# Editing a minibinder against holo-[acyl-carrier-protein] synthase

The target is holo-[acyl-carrier-protein] synthase from Candidatus Firestonebacteria.

Target sequence: MTMNLGIDIVDINRIKAIISKRKNFVSKIFTESEKIYCAGKKNPYPHYASRFAAKEAFLKAVPGWQGKLKWLELEVKNDTFGKPVITLAKESKFKLKKKKIELTISHDRNYAIALVAVEGR

Starting binder sequence: EPLIDLAELGIDNPDPEERVYFSDRTPGGLSTDAEVRRYRTRAGDTVLIADAIVRFGDREFQWAEYLIIPRDGALRPRRSLQHVRELR

Structure prediction before any mutation:
């Protein structure tokens, strides 16, 4: 049984600065569902930052696919209990099949942190 | 034992400017306890250090990531390093 881990820290104010300075950053990184979710928050930047951190953490947990997996092939959404999960687009070259993915994300003050565990065969 | 020597990063004051704790657990059995610390280097750069104890099944890992964010306000960190060590 194999397990791969990825962790990422994101400075929320730096995400805010990137979003304000680079046109199309949001549309290149986040799916429409993620944009709707984040934009619906009174302060969207912690939520953008945590989703960015989640995608980075996932890429670190699947290093054979880093550089090949497109940002928009990943989506952070909430399950029926409101828990964040990360999913991979069905048309992606990377196939999860029976692999388990566990995700934690949280933010406090100016930091967002994400941890991804990918286990399987 | 610490995964990185603060003096090697140019940090003279071992007290962080800020310390934030995160704790979470998934129904799938991932358990994390993490701490983020913010430091200032002698050169004026910001260093963020995240340390986590990660548990999954009967396995336990120490995970750390270090980000060096330059004073000049660059949007991306100048350097990042990560360590993973299985504890059991």
């Amino acid at each position: 049984m194999t397990m791969n881990l990825g962790i990422d820290i994101v400075d929320i104010n730096r995400i805010k600065a990137i979003i304000s300075k680079r046109k199309n950053f949001v549309s290149k990184i986040f799916t429409e569902s993620e944009k709707i979710y984040c934009a619906g928050k009174k302060n969207p930047y912690p939520h953008y930052a945590s989703r960015f951190a989640a995608k980075e953490a996932f890429l670190k947990a699947v290093p054979g696919w880093q550089g090949k997996l497109k940002w928009l092939e990943l989506e952070v959404k909430n399950d029926t209990f409101g828990k964040p999960v990360i999913t991979l687009a069905k048309e992606s070259k990377f196939k999860l099949k029976k692999k388990k993915i566990e995700l934690t994300i949280s933010h406090d003050r100016n930091y967002a942190i994400a941890l991804v565990a990918v286990e399987g065969r | 034992e610490p995964l990185i020597d603060l003096a090697e990063l140019g940090i003279d004051n071992p007290d962080p400017e800020e310390r934030v704790y995160f704790s979470d657990r998934t129904p799938g059995g991932l358990s994390t306890d993490a701490e983020v610390r913010r430091y200032r280097t002698r050169a004026g750069d910001t260093v963020l250090i995240a340390d986590a104890i990660v548990r999954f099944g009967d396995r336990e890992f120490q995970w750390a990531e270090y980000l060096i964010i330059p004073r000049d306000g660059a949007l991306r960190p100048r350097r990042s390093l990560q360590h993973v060590r299985e504890l059991r």

Nothing here is measured: every structure and every change in binding is a computed prediction.

## R19D, L30F and V36I

Due to R19D, L30F and V36I, the predicted interaction is severely undermined. In the starting binder, L30 and V36 lie on strand 2, L30 against target E102, L115 and A117, and V36 against target Y111. Binder R19, on strand 1, only grazes target R109. The variant cannot be placed reliably on the target, and the loss cannot be assigned to any one edit.

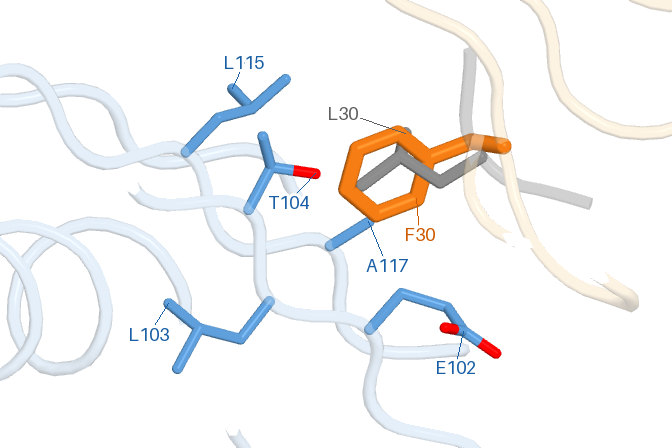
L30F near target E102, L115 and A117, with the old side chain gray, the new one orange and target residues blue. Only one of the repeated predictions is pictured each time, with dashes for its possible hydrogen bonds; the description keeps to bonds found in a majority of the models.

## F56R

The predicted effect of F56R on binding, judged against the starting design, is a large reduction. Binder F56, on strand 3, rests against target M3, E102 and E119. Arginine keeps M3 and forms salt bridges with the glutamates, but approaches the like charge of target K100. Elsewhere, binder L30 and T32 lose target L115, and binder L67 loses target I9. Repulsion and lost packing plausibly outweigh the new ion pairs.

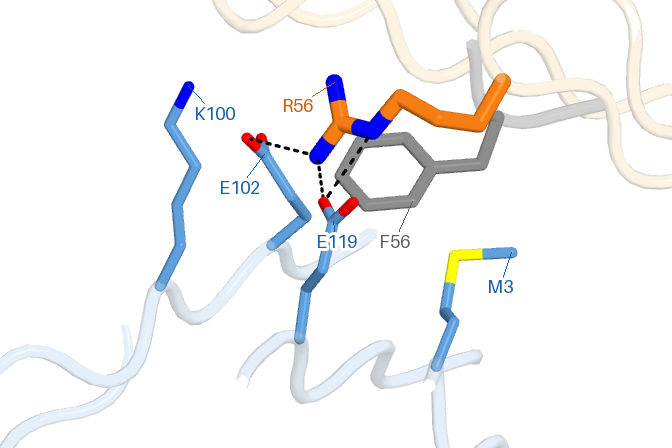
F56R among target M3, K100, E102 and E119.

## P27T

The P27T variant is predicted to bind less avidly than the starting design. Binder P27 sits in a loop against target K83, whereas threonine finds no lasting partner. Proline may both supply a contact surface and hold the loop in shape.

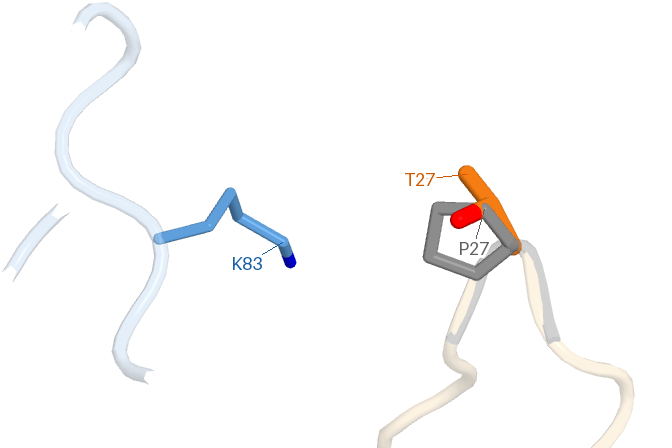
P27T with target K83.

## P70V

For P70V, computed binding is lower. Proline and valine alike only brush target R14 from this binder loop, so the contacts do not explain the result.

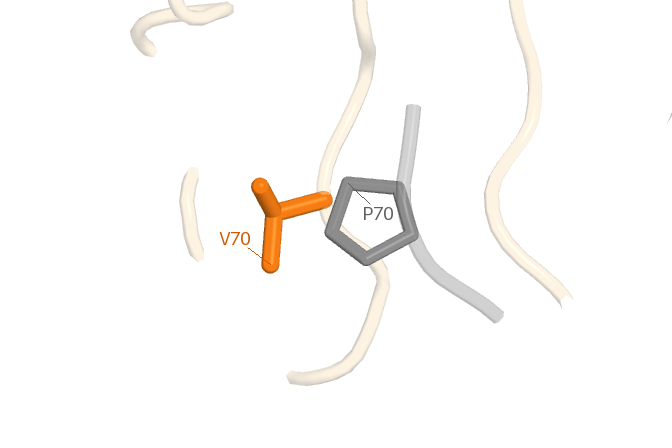
P70V, with no target residue close enough to draw.

## L30P

Due to L30P, the modelled interaction is greatly weakened. The binder gives up the leucine that lies against target E102, L115 and A117, and no dependable bound arrangement emerges. Proline lacks the backbone NH used in strand pairing, so it may disrupt strand 2 as well as remove packing.

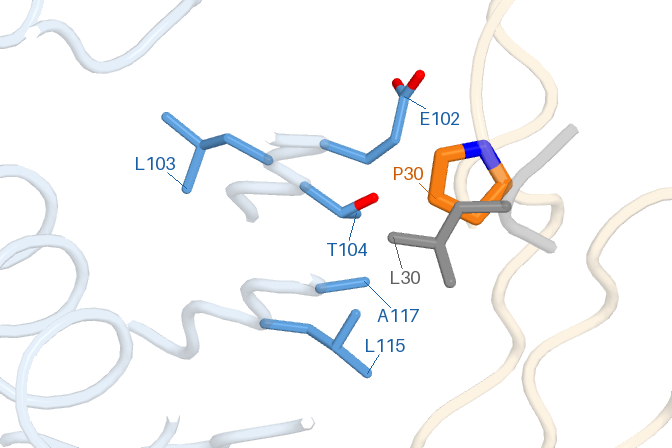
L30P near target E102, L115 and A117.

## L48F, F56N and E65I

The joint effect of L48F, F56N and E65I is a reduction in predicted binding. The binder sits differently on the target. On strand 3, its residue 48 moves from target Y111 to M3, L5 and A117, while its residue 56 leaves target M3, E102 and E119 to hydrogen-bond with Y111. On strand 4, binder residue 65 trades a salt bridge with target K60 for contact with I113. The rearrangement obscures the share of each edit.

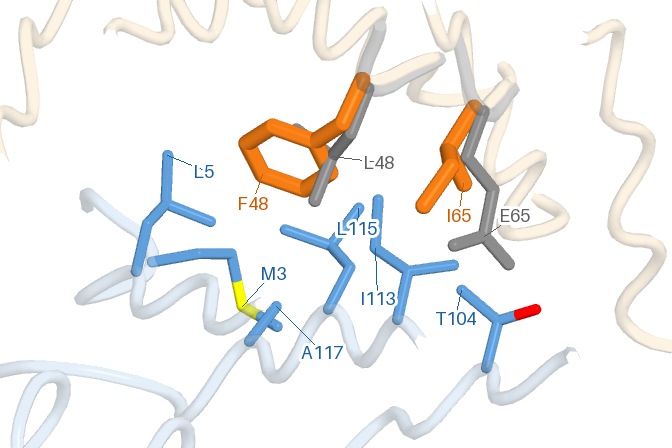
L48F and E65I near target M3, L5, I113 and A117, with the old binder laid onto the new pose.

## L30F, V54I and L75R

The variant with L30F, V54I and L75R is expected to bind less avidly than the starting design. Binder F30 retains target E102 and A117 but loses L115. On strand 3, binder I54 meets target L5 and L115, as valine does. In a binder loop, R75 gives up leucine's contact with target I18. Lost nonpolar packing may be responsible, and a new salt bridge from binder R79 to target D8 apparently does not compensate.

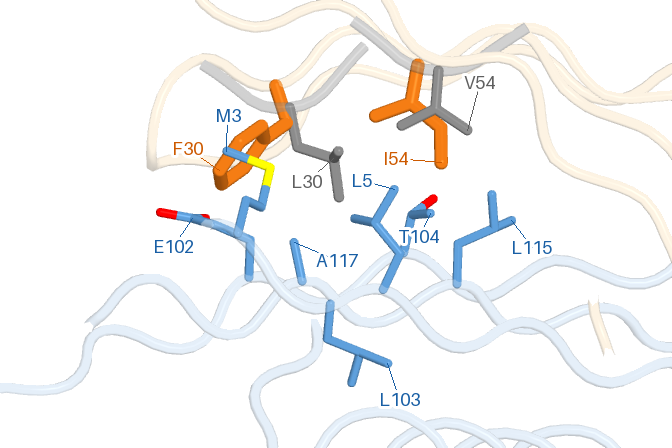
L30F and V54I near target L5, E102, L115 and A117.

## F22N, T26A and V36I

For F22N, T26A and V36I, predicted binding is much lower. Before the edits, binder F22 on strand 1 covers target S106, H107, D108 and I113, binder T26 hydrogen-bonds to target E102, and binder V36 touches target Y111. Removing the ring or the hydroxyl could be costly, but no credible complex is obtained and the edits are not separated.

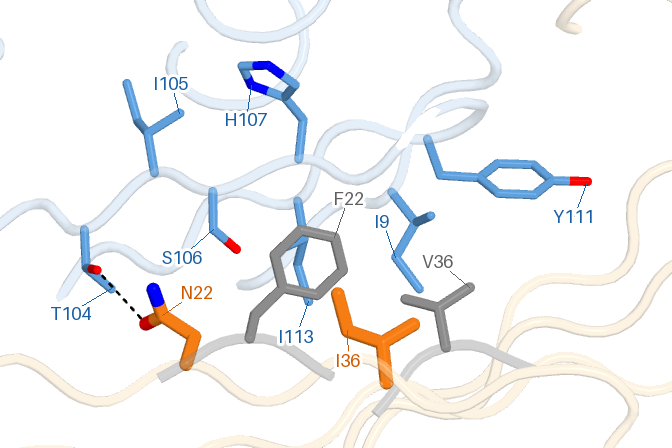
F22N and V36I near target S106, H107, Y111 and I113.

## L30P, R38I and F61K

Due to L30P, R38I and F61K, the computed interaction is sharply undermined, and the binder's placement becomes uncertain. Binder R38, on strand 2, originally just skims target D11 and Y111, while binder F61, on strand 4, lies against target M3 and L5. Lysine seems ill suited to that nonpolar patch, although L30P alone already produces a large loss.

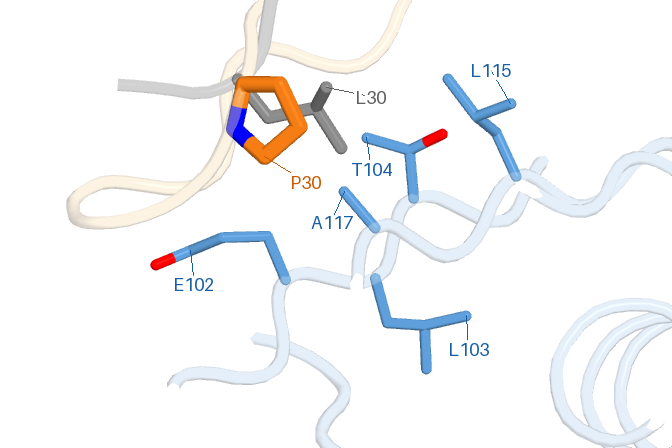
L30P near target E102, L115 and A117, with the variant laid onto the earlier design's pose.

## F56M

The modelled effect of F56M on binding, still judged against the starting design, is a reduction. Methionine preserves contact with target M3 but not with E102 or E119, and binder T32 loses target L115. Hydrophobicity alone seems insufficient here; the breadth and rigidity of the ring may matter.

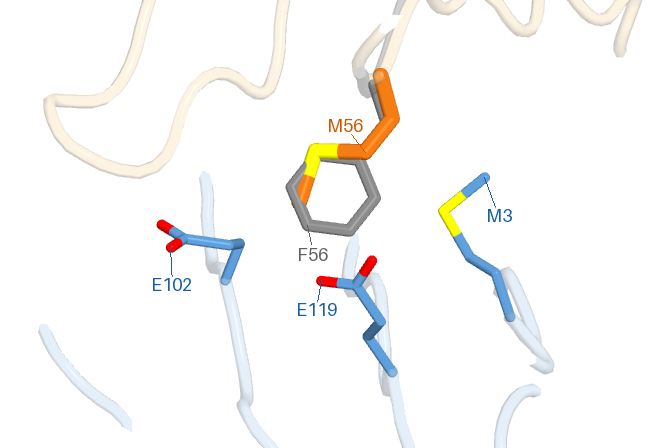
F56M with target M3, E102 and E119.

## D15E, F61Y and E65M

The variant with D15E, F61Y and E65M is predicted to bind more avidly than the starting design. Binder E65 pairs with target K60 but also lies near the negative charge of target D8. Methionine instead settles along target I7, D8 and I9. Binder Y61 keeps target L5 and loses M3, while binder loop position 15 has no persistent contact either way.

Exchanging repulsion for packing at position 65 is a plausible explanation, though no variant isolates it. All three edits are carried forward in the best design so far.

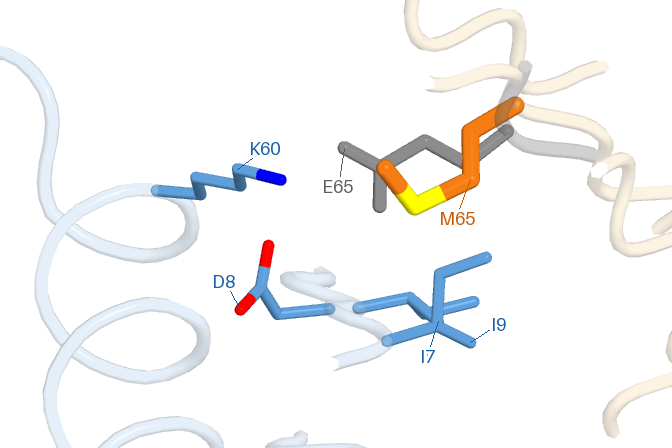
E65M with target I7, D8, I9 and K60.

## F56R

For F56R, computed binding is lower than that of the best design so far. In this background binder F56 contacts only target M3. Arginine abandons it for a salt bridge with target E119, again near target K100, and binder T26 loses its hydrogen bond to target E102. Once more, an ion pair appears to be a poor exchange for the ring.

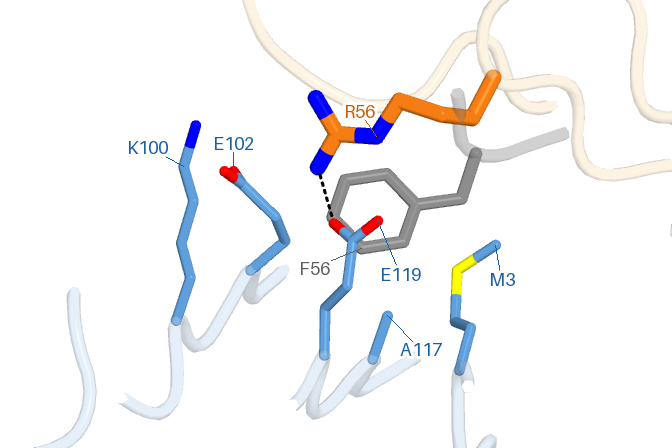
F56R near target M3, K100, E102 and E119.

## V36M, R76Q and P77V

Due to V36M, R76Q and P77V, the predicted interaction is greatly weakened. Beforehand, binder V36 touches target Y111, binder loop residue R76 makes a backbone hydrogen bond to target R14, and its neighbour P77 has no stable partner. Crowding at 36 or a reshaped loop might contribute, but the variant yields no trustworthy complex to examine.

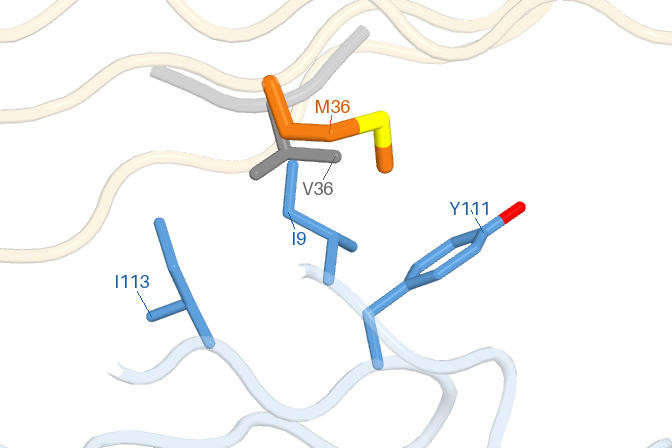
V36M near target I9, Y111 and I113.

## E18R

The computed effect of E18R on binding, judged against the best design so far, is a large reduction. Binder E18, on strand 1, forms a salt bridge with target R109 and both hydrogen-bonds to and rests against target Y111. With arginine, no clear binding mode remains, probably because charge reversal turns attraction to R109 into repulsion.

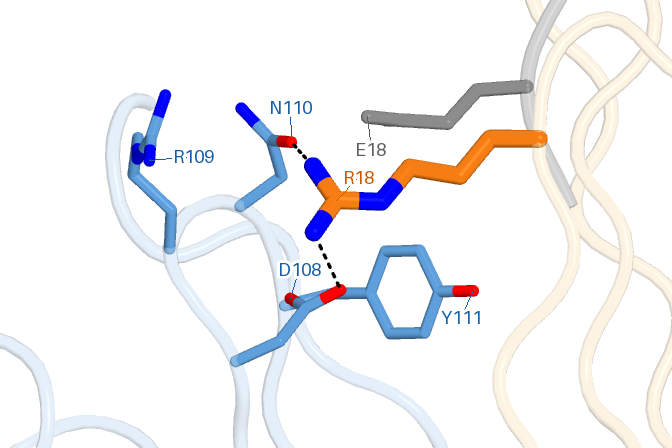
E18R near target D108, R109 and Y111.

## F22D, L48F and F56Y

The variant with F22D, L48F and F56Y is expected to bind far less avidly than the best design so far, and its position on the target is unresolved. Aspartate puts a negative charge where binder F22 lies against target D108 and I113, a likely mismatch. The other edits enlarge binder side chains facing target I9 and Y111 (L48) and target M3 (F56), and may also contribute.

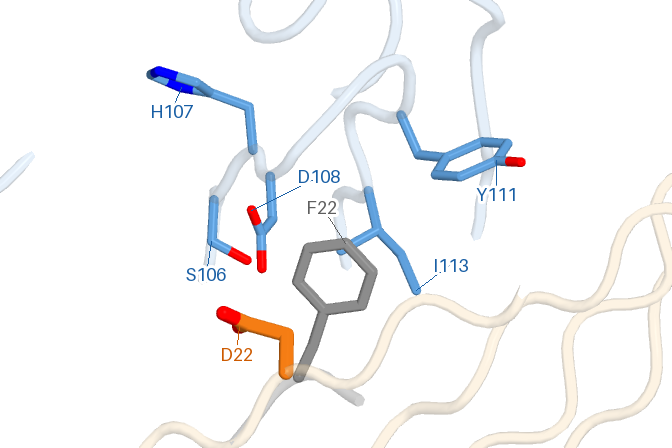
F22D near target S106, H107, D108 and I113, with the variant laid onto the earlier design's pose.

## E17L

For E17L, predicted binding is much lower. Binder E17, on strand 1, has no lasting contact with the target, yet the leucine variant cannot be positioned with any certainty. The contacts offer no explanation.

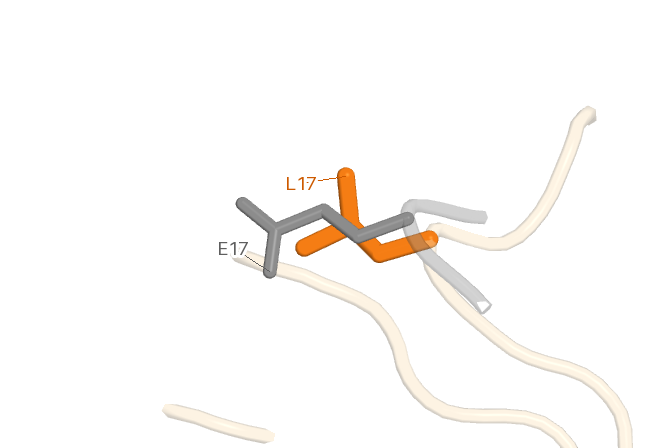
E17L, with no target residue near enough to show.

## L48F

Due to L48F alone, the modelled interaction is severely undermined. Phenylalanine meets target I9 and Y111, as leucine does, but the binder shifts. Its E18 loses the salt bridge with target R109 and approaches the like charge of target D8. Binder V20 and A50 part from target R109 and I9, respectively. The larger ring seems to act as a wedge, keeping its own partners while displacing its neighbours.

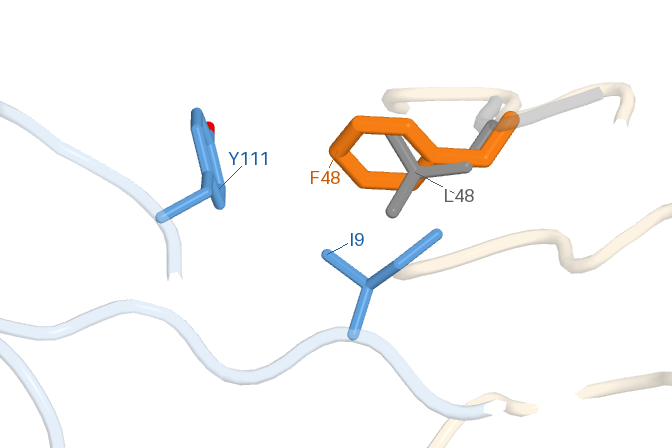
L48F with target I9 and Y111, with the old binder laid onto the new pose.

## W63V

The predicted effect of W63V on binding, judged against the best design so far, is a large improvement. In that design binder W63, on strand 4, touches only target I7, whereas valine reaches both L5 and I7. Binder Q82, on strand 5, also gains a hydrogen bond to the backbone of target L5 and contact with G6. A small, strand-favouring side chain may let the binder lie closer to this target strand. The edit is kept.

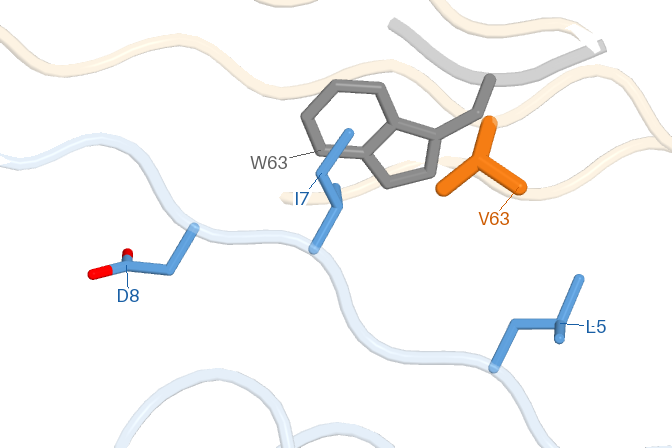
W63V near target L5, I7 and D8.

## The resulting design

The best design overall carries D15E, F61Y, W63V and E65M. It is predicted to bind far better than the starting design, and its interface is modelled with confidence.

Final binder sequence: EPLIDLAELGIDNPEPEERVYFSDRTPGGLSTDAEVRRYRTRAGDTVLIADAIVRFGDREYQVAMYLIIPRDGALRPRRSLQHVRELR

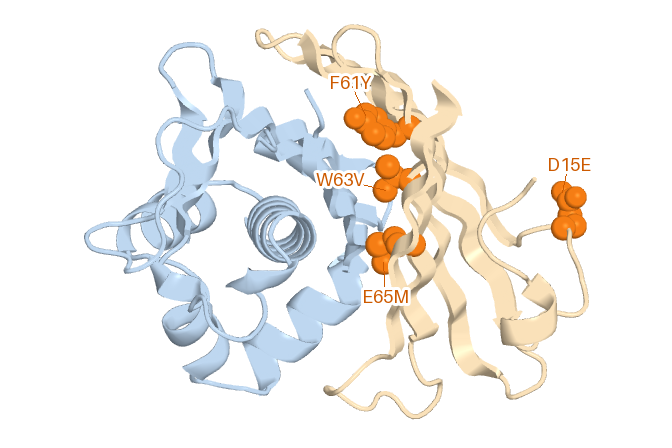
The whole final complex, with the target pale blue, the binder pale orange and side chains that differ from the start as orange spheres.

## What the target wants from a binder

The predictions favour nonpolar side chains of the appropriate size against the target's strands. Along target L5 to I9, they prefer valine to tryptophan at binder position 63. Methionine at 65 suits the same stretch, although its support comes from a combined edit. Binder 48 is better as leucine than as phenylalanine against target I9 and Y111, while binder 56, beside target M3, is better as phenylalanine than as methionine or arginine. Binder L30 and F22 also appear worth keeping, though F22 is only ever changed alongside other residues.

Polar contacts accompany this packing. The predictions favour an acid at binder 18, opposite target R109. The final model also has binder D24 and T26 hydrogen-bonding to target T104 and E102, binder Q82 bonding to the target backbone, and binder R78 pairing with target D8 and E56.

They disfavour proline at binder 30, bulk that shifts the binder, and arginine facing target K100 or R109. They also favour retaining binder P27, P70 and E17, the last two despite little or no contact with the target.